# Reshaping a minibinder against a DUF7587 protein

The target is a DUF7587 domain-containing protein from Sordariaceae.

Target sequence: MEPLVAPIIFNFVVPCWELPRYLYFVEHARSQTCRNNQGDFEAADLFTPLRGPMHLHQRISEHVNWAYRGPTSFISTFADDSHAMNWARQRQGPVTIHRIDTCELDDRYCWVFYASDFTQHCFESEFLFLHTIPGHAIVSTWTLGRSIRSGQRAWRPQGYY

Starting binder sequence: DEDIEYLRKAIEEAAASDPKNQDLYAELMKILNMLDSGKSSFEEIEYYLEILKDRVKDTNNGQLKLLVEMLEELIQMKKAQ

A model of the two together, with the target as the first chain:
């Protein structure tokens, strides 16, 4: 029986205490993630094994590649809120940004990778959650709305988790 | 060999984006070529790999660290054949 995630993979995880304090997840109409009944966001692929460094490199490279359209095991987040907000404004339809407090993460259950360790074809501020973003770590949420009167889009706070 | 060519491409792409560590990418490529040629023993290849691992550790460079681990994985796969 081979584990879903080979032990050597954890050598490449960013320890939670070394992460930027805040990471931002942009949820939009075309996002492949879904929210479970615990409030966690789940990646599209929770089942494909990660067998070693070459396989990890390949899977992350596929995830950040805009031309790849299959499901992946990762959820993109960004350390730079200005970047996240600019990227979000480019999405069609309703867009929500979630702020993740990385102090609420637990290395035993939450594994995050720095995308730039794997490829230059990503955003410099991009961090990748394997499988899930725990809902309890989401501390703020903003929704990009459109004014009926002006048609201009503006961010509105949704509340704190 | 599909795995060798995958790693070769990954090294080349990383080198293009990181001009200050060219000597380390060149050493990675040298070791990969030794493996690909079949003319060097695994003991000799692993000797050079261990020296490279120490040099890469001092860089605090995530891409180099990953590429070294990918090369080590490939060497172990070839030893098992």
């Amino acid at each position: 029986m081979e584990p879903l995630v080979a032990p050597i993979i954890f050598n490449f995880v960013v320890p939670c205490w070394e992460l930027p304090r805040y990471l931002y997840f942009v949820e939009h109409a075309r996002s492949q993630t879904c929210r479970n009944n615990q409030g966690d966001f789940e990646a599209a692929d929770l089942f494909t094994p990660l067998r070693g460094p070459m396989h990890l490199h390949q899977r992350i490279s596929e995830h950040v590649n805009w031309a790849y359209r299959g499901p992946t095991s990762f959820i993109s987040t960004f350390a730079d809120d200005s970047h996240a907000m600019n990227w979000a404004r480019q999405r069609q339809g309703p867009v929500t940004i979630h702020r993740i407090d990385t102090c609420e993460l637990d290395d035993r259950y939450c594994w995050v990778f720095y995308a730039s360790d794997f490829t230059q074809h990503c955003f410099e501020s991009e961090f990748l959650f394997l499988h899930t973003i725990p809902g309890h770590a989401i501390v703020s949420t903003w929704t990009l709305g459109r004014s009926i009167r002006s048609g201009q889009r503006a961010w509105r706070p949704q509340g704190y988790y | 060999d599909e795995d060798i060519e995958y790693l070769r491409k990954a090294i080349e792409e990383a080198a293009a984006s990181d001009p200050k560590n060219q000597d380390l990418y060149a050493e990675l490529m040298k070791i990969l070529n030794m493996l690909d040629s079949g003319k060097s023993s695994f003991e000799e290849i692993e000797y050079y790999l261990e020296i490279l691992k120490d040099r890469v550790k001092d860089t605090n460079n995530g891409q180099l660290k990953l590429l070294v681990e990918m090369l080590e994985e490939l060497i172990q796969m070839k030893k098992a054949q």

All structures and binding outcomes here are computational predictions, and none has been measured.

## Helix 4 and the surface around target Phe12

The first variant is p.Leu66Phe, on binder helix 4, where the leucine rests against target Phe12, His57 and Phe118. The modelled interaction gets stronger, making this the current lead. Phe66 keeps those partners and reaches target Pro53 and Leu56, so the larger ring probably fills this mostly hydrophobic site better. Binder Gln63 also gains contact with target Phe118 and hydrogen bonds to the backbone of target Ser116 and Thr119.

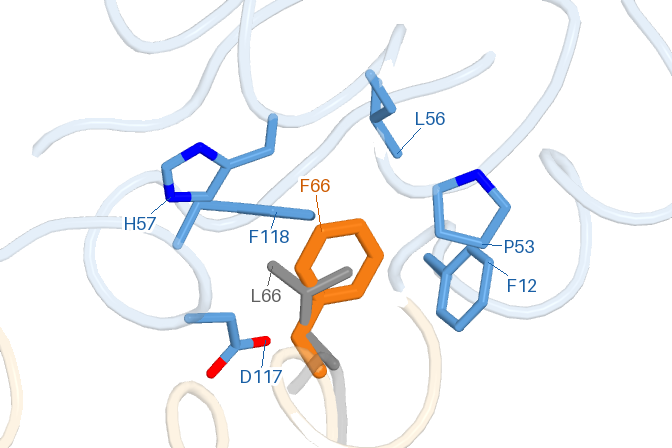
p.Leu66Phe, with the old side chain gray, the new one orange, and target residues including Phe12, Pro53, Leu56, His57 and Phe118 blue. Throughout, dashed lines are the polar contacts of just the one model drawn; the description keeps to bonds found in a majority of the models.

Next comes p.Glu69Trp/p.Met70Ser/p.Glu73Tyr. Binder Glu69 touches target Phe12 and Pro53, Met70 covers target Pro53, Met54 and His57, and Glu73 lies along target Gly52 to Met54, hydrogen bonding to the Met54 backbone. The predicted interaction becomes much weaker. Both new rings reach target Ile8, but Ser70 hardly makes contact, and the backbone bonds from Glu73 and Gln63 disappear. The added bulk apparently cannot repay those losses.

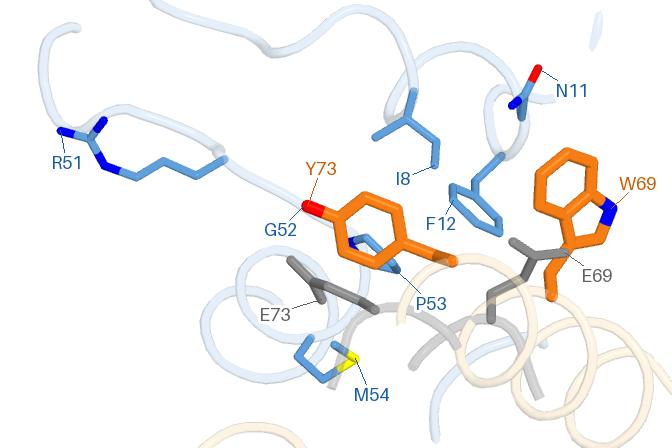
p.Glu73Tyr and p.Glu69Trp with target Ile8, Asn11, Phe12, Pro53 and Met54.

The variant p.Phe66Arg/p.Glu69Ile/p.Met70Glu changes residues that together cover target Phe12, Pro53, Met54, Leu56, His57 and Phe118. Modelled binding weakens sharply. The binder sits differently, with none of the new residues in steady contact, perhaps because charges at 66 and 70 are costly to bury against a largely nonpolar surface.

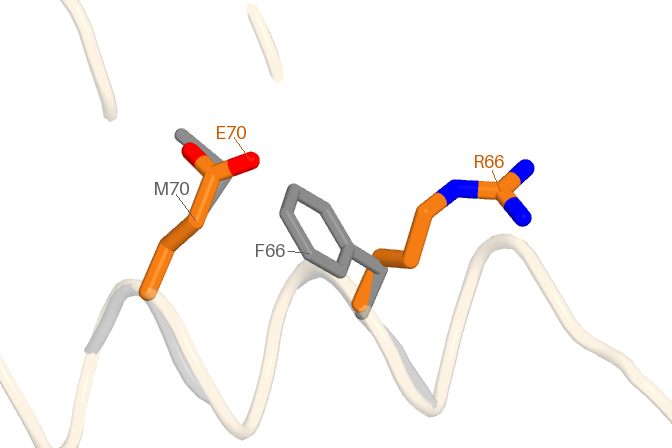
p.Phe66Arg and p.Met70Glu, with the old binder overlaid on the new pose.

## Helix 1 and its neighbours on helix 4

In p.Asp3Glu/p.Tyr6Arg/p.Glu69Leu, helix 1 changes along with Glu69, the neighbour of target Phe12 and Pro53. Binder Asp3 touches target Met54, while Tyr6 lies against target Met54, His57 and Gln58, hydrogen bonding to His57 and the Gln58 backbone. The computed interaction is far weaker. Arg6 keeps the same neighbours without the hydrogen bonds, Leu69 loses target Pro53, and binder Gln63 loses its backbone bonds. Any of these could contribute.

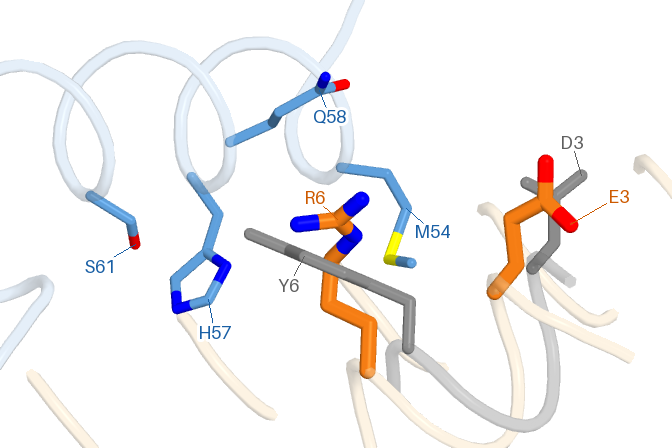
p.Tyr6Arg and p.Asp3Glu beside target Met54, His57, Gln58 and Ser61.

The replacement p.Glu13Leu alters a helix 1 residue that only grazes target His121. Predicted binding is essentially unchanged, and the current lead stays. Leu13 just brushes target Gln120 and His121, probably too lightly to benefit from being hydrophobic.

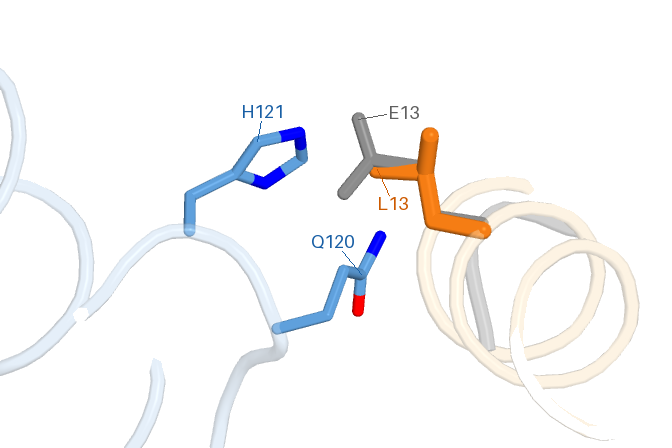
p.Glu13Leu near target Gln120 and His121.

With p.Glu13Trp/p.Gly62Arg, large side chains replace residues that skim target His121 and Asp117, respectively. The modelled interaction gets much weaker. Arg62 forms a salt bridge with target Asp117, while Trp13 scarcely reaches target Gln120. Binder Gln63 loses its bond to target Ser116 and its packing against target Thr119, so the new charge pair may come at a neighbour's expense.

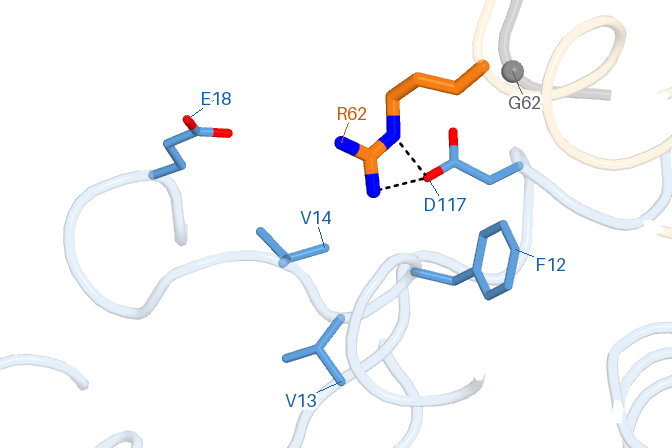
p.Gly62Arg with target Phe12, Val13, Val14, Glu18 and Asp117.

The pair p.Phe66Tyr/p.Met70Arg revisits the binder residues that share target Pro53 and His57. Computed binding falls far below that of the current lead. The binder adopts another pose, in which neither residue holds a stable contact. A hydroxyl and a positive charge may both suit this hydrophobic patch poorly, though their effects cannot be separated.

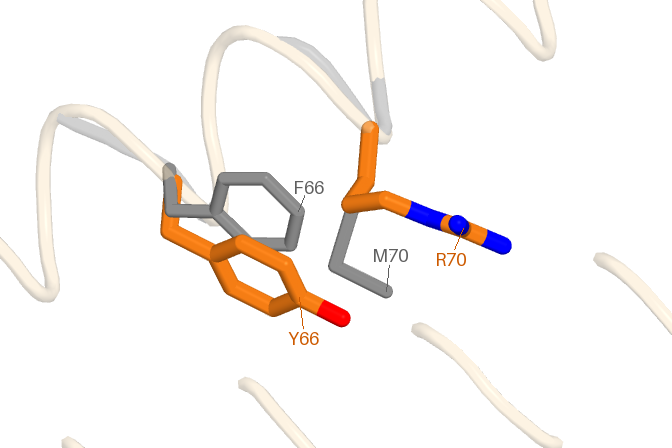
p.Phe66Tyr and p.Met70Arg, with the old binder superimposed on the new pose.

## Around target His57 and Asp117 to Gln120

In p.Asp23Glu/p.Ser41Thr/p.Gln63Tyr, binder Asp23 on helix 2 and Ser41 in a loop have no lasting target contact. Gln63 lies along target Asp117 to Gln120 and bonds to the backbone of target Ser116 and Thr119. The modelled interaction strengthens, and all three replacements enter the current lead.

Tyr63 gives up the backbone bonds but still covers that stretch, and now touches and hydrogen bonds to target His57. Bridging these parts of the target is the likeliest benefit, since Glu23 and Thr41 remain out of contact, but the tyrosine is not tested alone. Meanwhile, binder Ser17 eases away from target Gln120, and Glu69 from target Pro53.

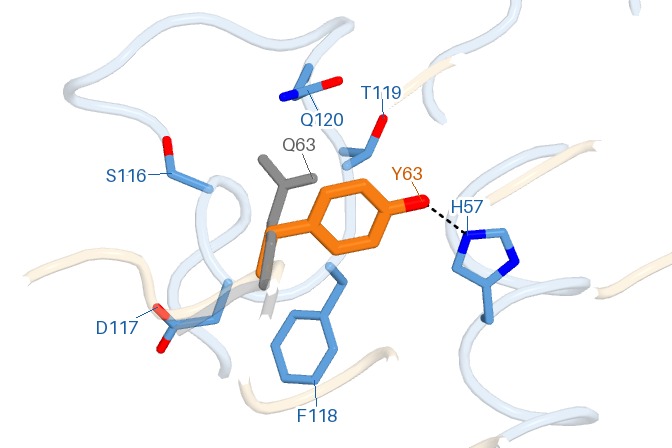
p.Gln63Tyr with target His57 and Ser116 to Gln120.

The variant p.Ala10Gly/p.Tyr63Lys replaces that bridging tyrosine and an alanine lightly touching target His57. The result is a much weaker predicted interaction. Lys63 retains only target Asp117, and Gly10 makes no steady contact. Although binder Glu69 regains target Pro53, a flexible lysine seems a poor substitute for the broad ring.

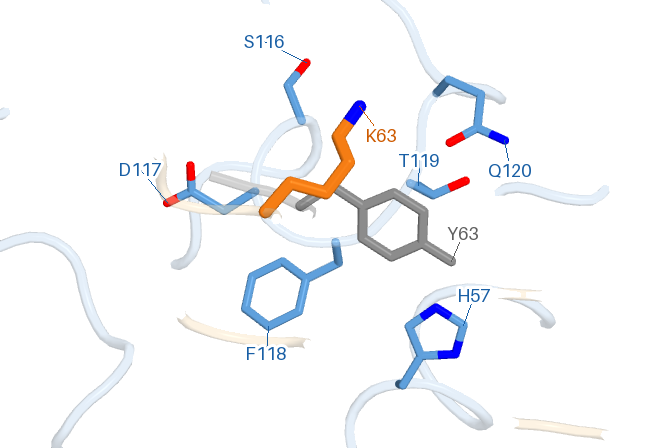
p.Tyr63Lys with target His57 and Ser116 to Gln120.

Next, p.Glu13Leu/p.Glu69Arg changes one glutamate at the edge of target Gln120 and His121 and another against target Phe12. Modelled binding is far weaker, and the binder cannot be placed reliably. Because p.Glu13Leu makes little difference in an earlier lead, suspicion falls on the charge reversal at 69, but there are no dependable contacts to explain it.

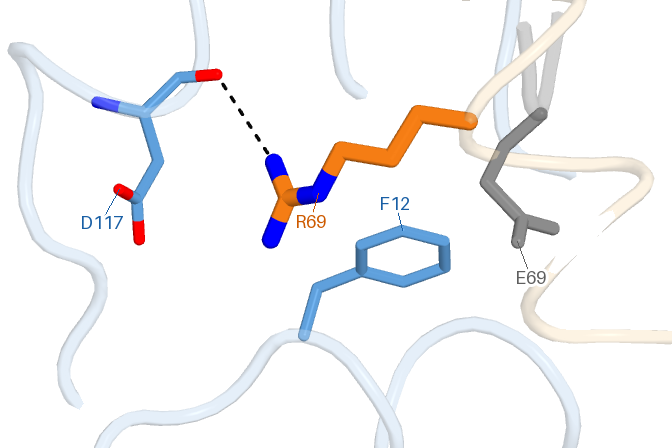
p.Glu69Arg with target Phe12 and Asp117.

The replacements p.Gly62Tyr/p.Leu74Arg sit far apart on helix 4, with Gly62 just reaching target Asp117 and Leu74 resting on target Met54. The computed interaction weakens greatly. Tyr62 settles against Asp117, while Arg74 nearly loses Met54. Giving up a hydrophobic contact could be responsible, as could adding bulk at 62.

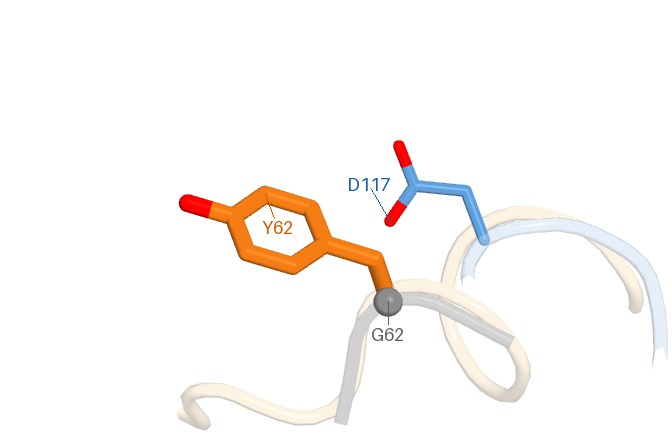
p.Gly62Tyr beside target Asp117.

## The patch around target Met54

In p.Ser17Thr/p.Glu69Ile/p.Met70Tyr, the serine grazes target Gln120, the glutamate meets target Phe12, and the methionine spans target Pro53, Met54 and His57. Predicted binding gets much weaker. Thr17 hydrogen bonds to Gln120 and Ile69 keeps Phe12, but Tyr70 misses His57. Binder Tyr63 also loses target Thr119 and Gln120, and binder Glu2 replaces Asp3 against target Met54. Perhaps a rigid ring fits less easily than flexible methionine, shifting the interface.

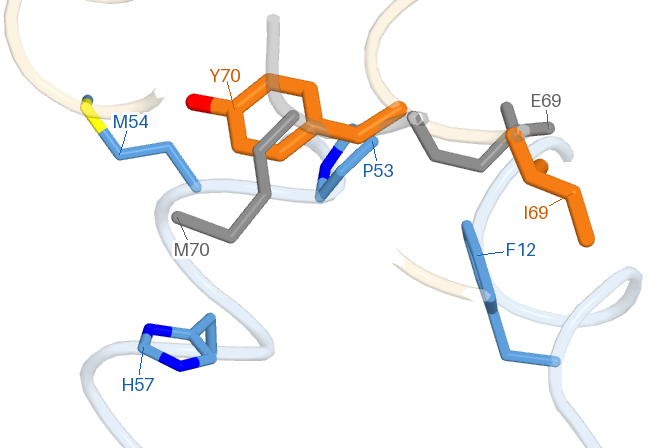
p.Met70Tyr and p.Glu69Ile with target Phe12, Pro53, Met54 and His57.

The variant p.Asp3Val/p.Glu73Phe removes acidic residues that touch target Met54, with Glu73 also bonding to its backbone. A large weakening of the modelled interaction follows. Both new residues keep Met54, and Phe73 adds target Ile8, but the hydrogen bond is gone and binder Leu74 loses Met54. As with the earlier tyrosine, a ring at 73 seems unable to replace the polar anchor.

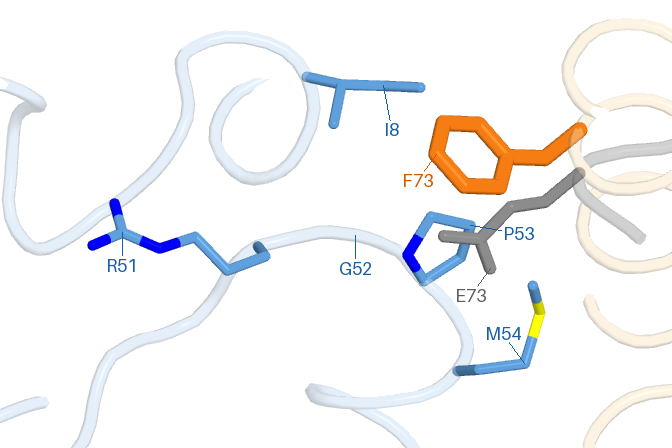
p.Glu73Phe with target Ile8 and Arg51 to Met54.

With p.Tyr6Phe/p.Glu13Arg, the tyrosine bonded to target His57 and Gln58 loses its hydroxyl, and the charge near target Gln120 and His121 is reversed. The computed interaction becomes far weaker, with no trustworthy arrangement of the complex. The missing hydroxyl is a plausible cause, although Arg13 may contribute.

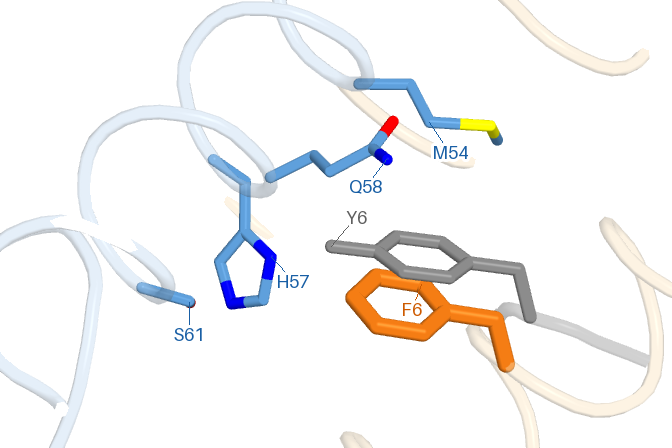
p.Tyr6Phe with target Met54, His57, Gln58 and Ser61.

The variant p.Tyr6Leu/p.Ala14Val/p.Leu74Arg changes the same tyrosine, an alanine skimming target Gln120, and the leucine on target Met54. Modelled binding weakens steeply, and the binder's position is too uncertain to read contacts. Leucine cannot supply Tyr6's hydrogen bonds, which may matter, but Arg74 also appears in an earlier weakened variant.

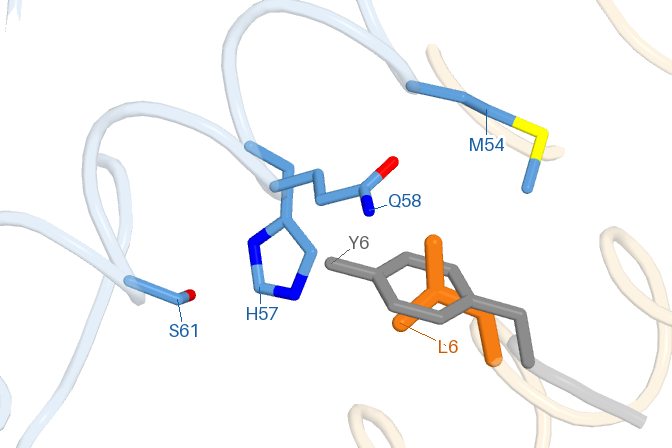
p.Tyr6Leu with target Met54, His57, Gln58 and Ser61.

## The edges of the interface

On its own, p.Ala10Thr enlarges a helix 1 residue in faint contact with target His57. The predicted interaction holds about level, so the replacement is not kept. Thr10 sits more fully against His57, but that closer contact brings no evident benefit.

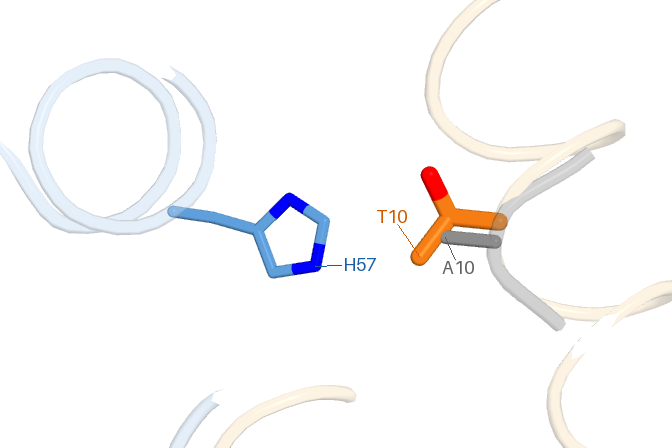
p.Ala10Thr beside target His57.

The pair p.Ser17Gly/p.Leu74Val shrinks a serine brushing target Gln120 and the leucine against target Met54. The modelled interaction gets stronger, and both replacements join the current lead. Gly17 and Val74 keep those contacts, binder Asp3 leaves Met54, and the backbone of binder Ala14 gains a hydrogen bond to Gln120. Smaller side chains may let the helices settle more favorably, though neither replacement can be credited alone.

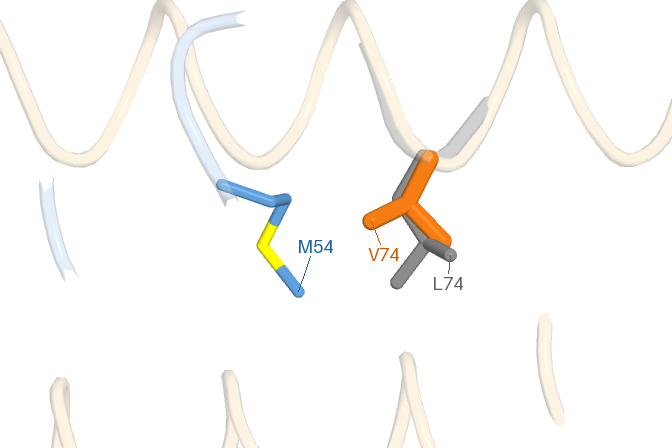
p.Leu74Val beside target Met54.

In p.Gly62Arg/p.Tyr63Asn/p.Glu69Val, the glycine lies near target Asp117, the tyrosine links target His57 with Asp117 to Gln120, and the glutamate touches target Phe12. Computed binding gets weaker. Arg62 again forms a salt bridge with Asp117 and Val69 adds target Pro53, but Asn63 loses His57 and only skims the other stretch. Losing the ring probably outweighs the gains.

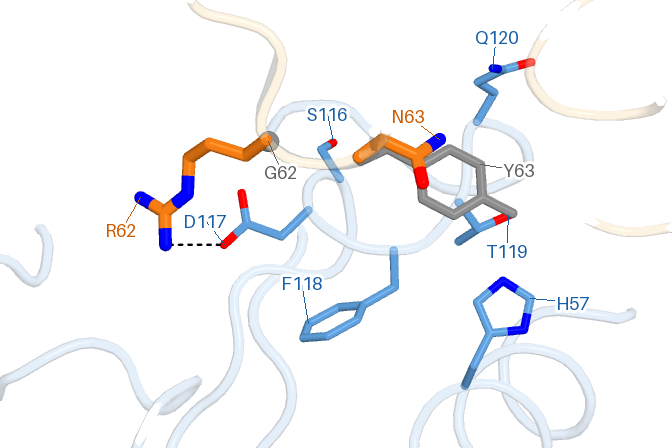
p.Tyr63Asn and p.Gly62Arg with target His57 and Ser116 to Gln120.

## What this target wants from a binder

The best design carries p.Ser17Gly/p.Asp23Glu/p.Ser41Thr/p.Gln63Tyr/p.Leu66Phe/p.Leu74Val. Its modelled interaction is far stronger than the starting binder's, and its interface is predicted with confidence.

Final binder sequence: DEDIEYLRKAIEEAAAGDPKNQELYAELMKILNMLDSGKSTFEEIEYYLEILKDRVKDTNNGYLKFLVEMLEEVIQMKKAQ

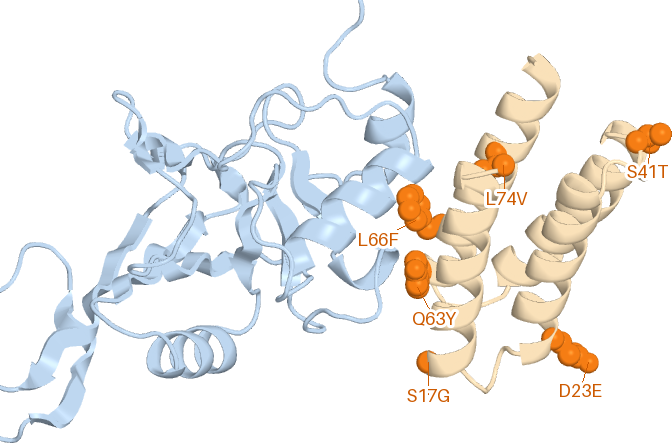
The whole final complex, with the target pale blue, the binder pale orange, and side chains that differ from the start as orange spheres.

The predictions favor a hydrophobic centre on helix 4, with Phe66 among target Phe12, Pro53, Leu56, His57 and Phe118, flexible Met70 beside it, and a modest nonpolar residue such as Val74 on target Met54. Around that centre, they favor side chains that both pack and hydrogen bond: Tyr6 and Tyr63 converging on target His57, and Glu73 holding the backbone of target Met54. Small residues appear to suit 14 and 17, where the binder's backbone meets target Gln120.

They disfavor variants that put charge at 66, 70 or 74, rings at 73 or bulk at 62, and those that replace Glu69 or either interface tyrosine. These warnings come from combined replacements, so individual blame is uncertain. Across these models, a new salt bridge or an extra contact at the edge does not make up for disturbing the central packing and its surrounding hydrogen bonds.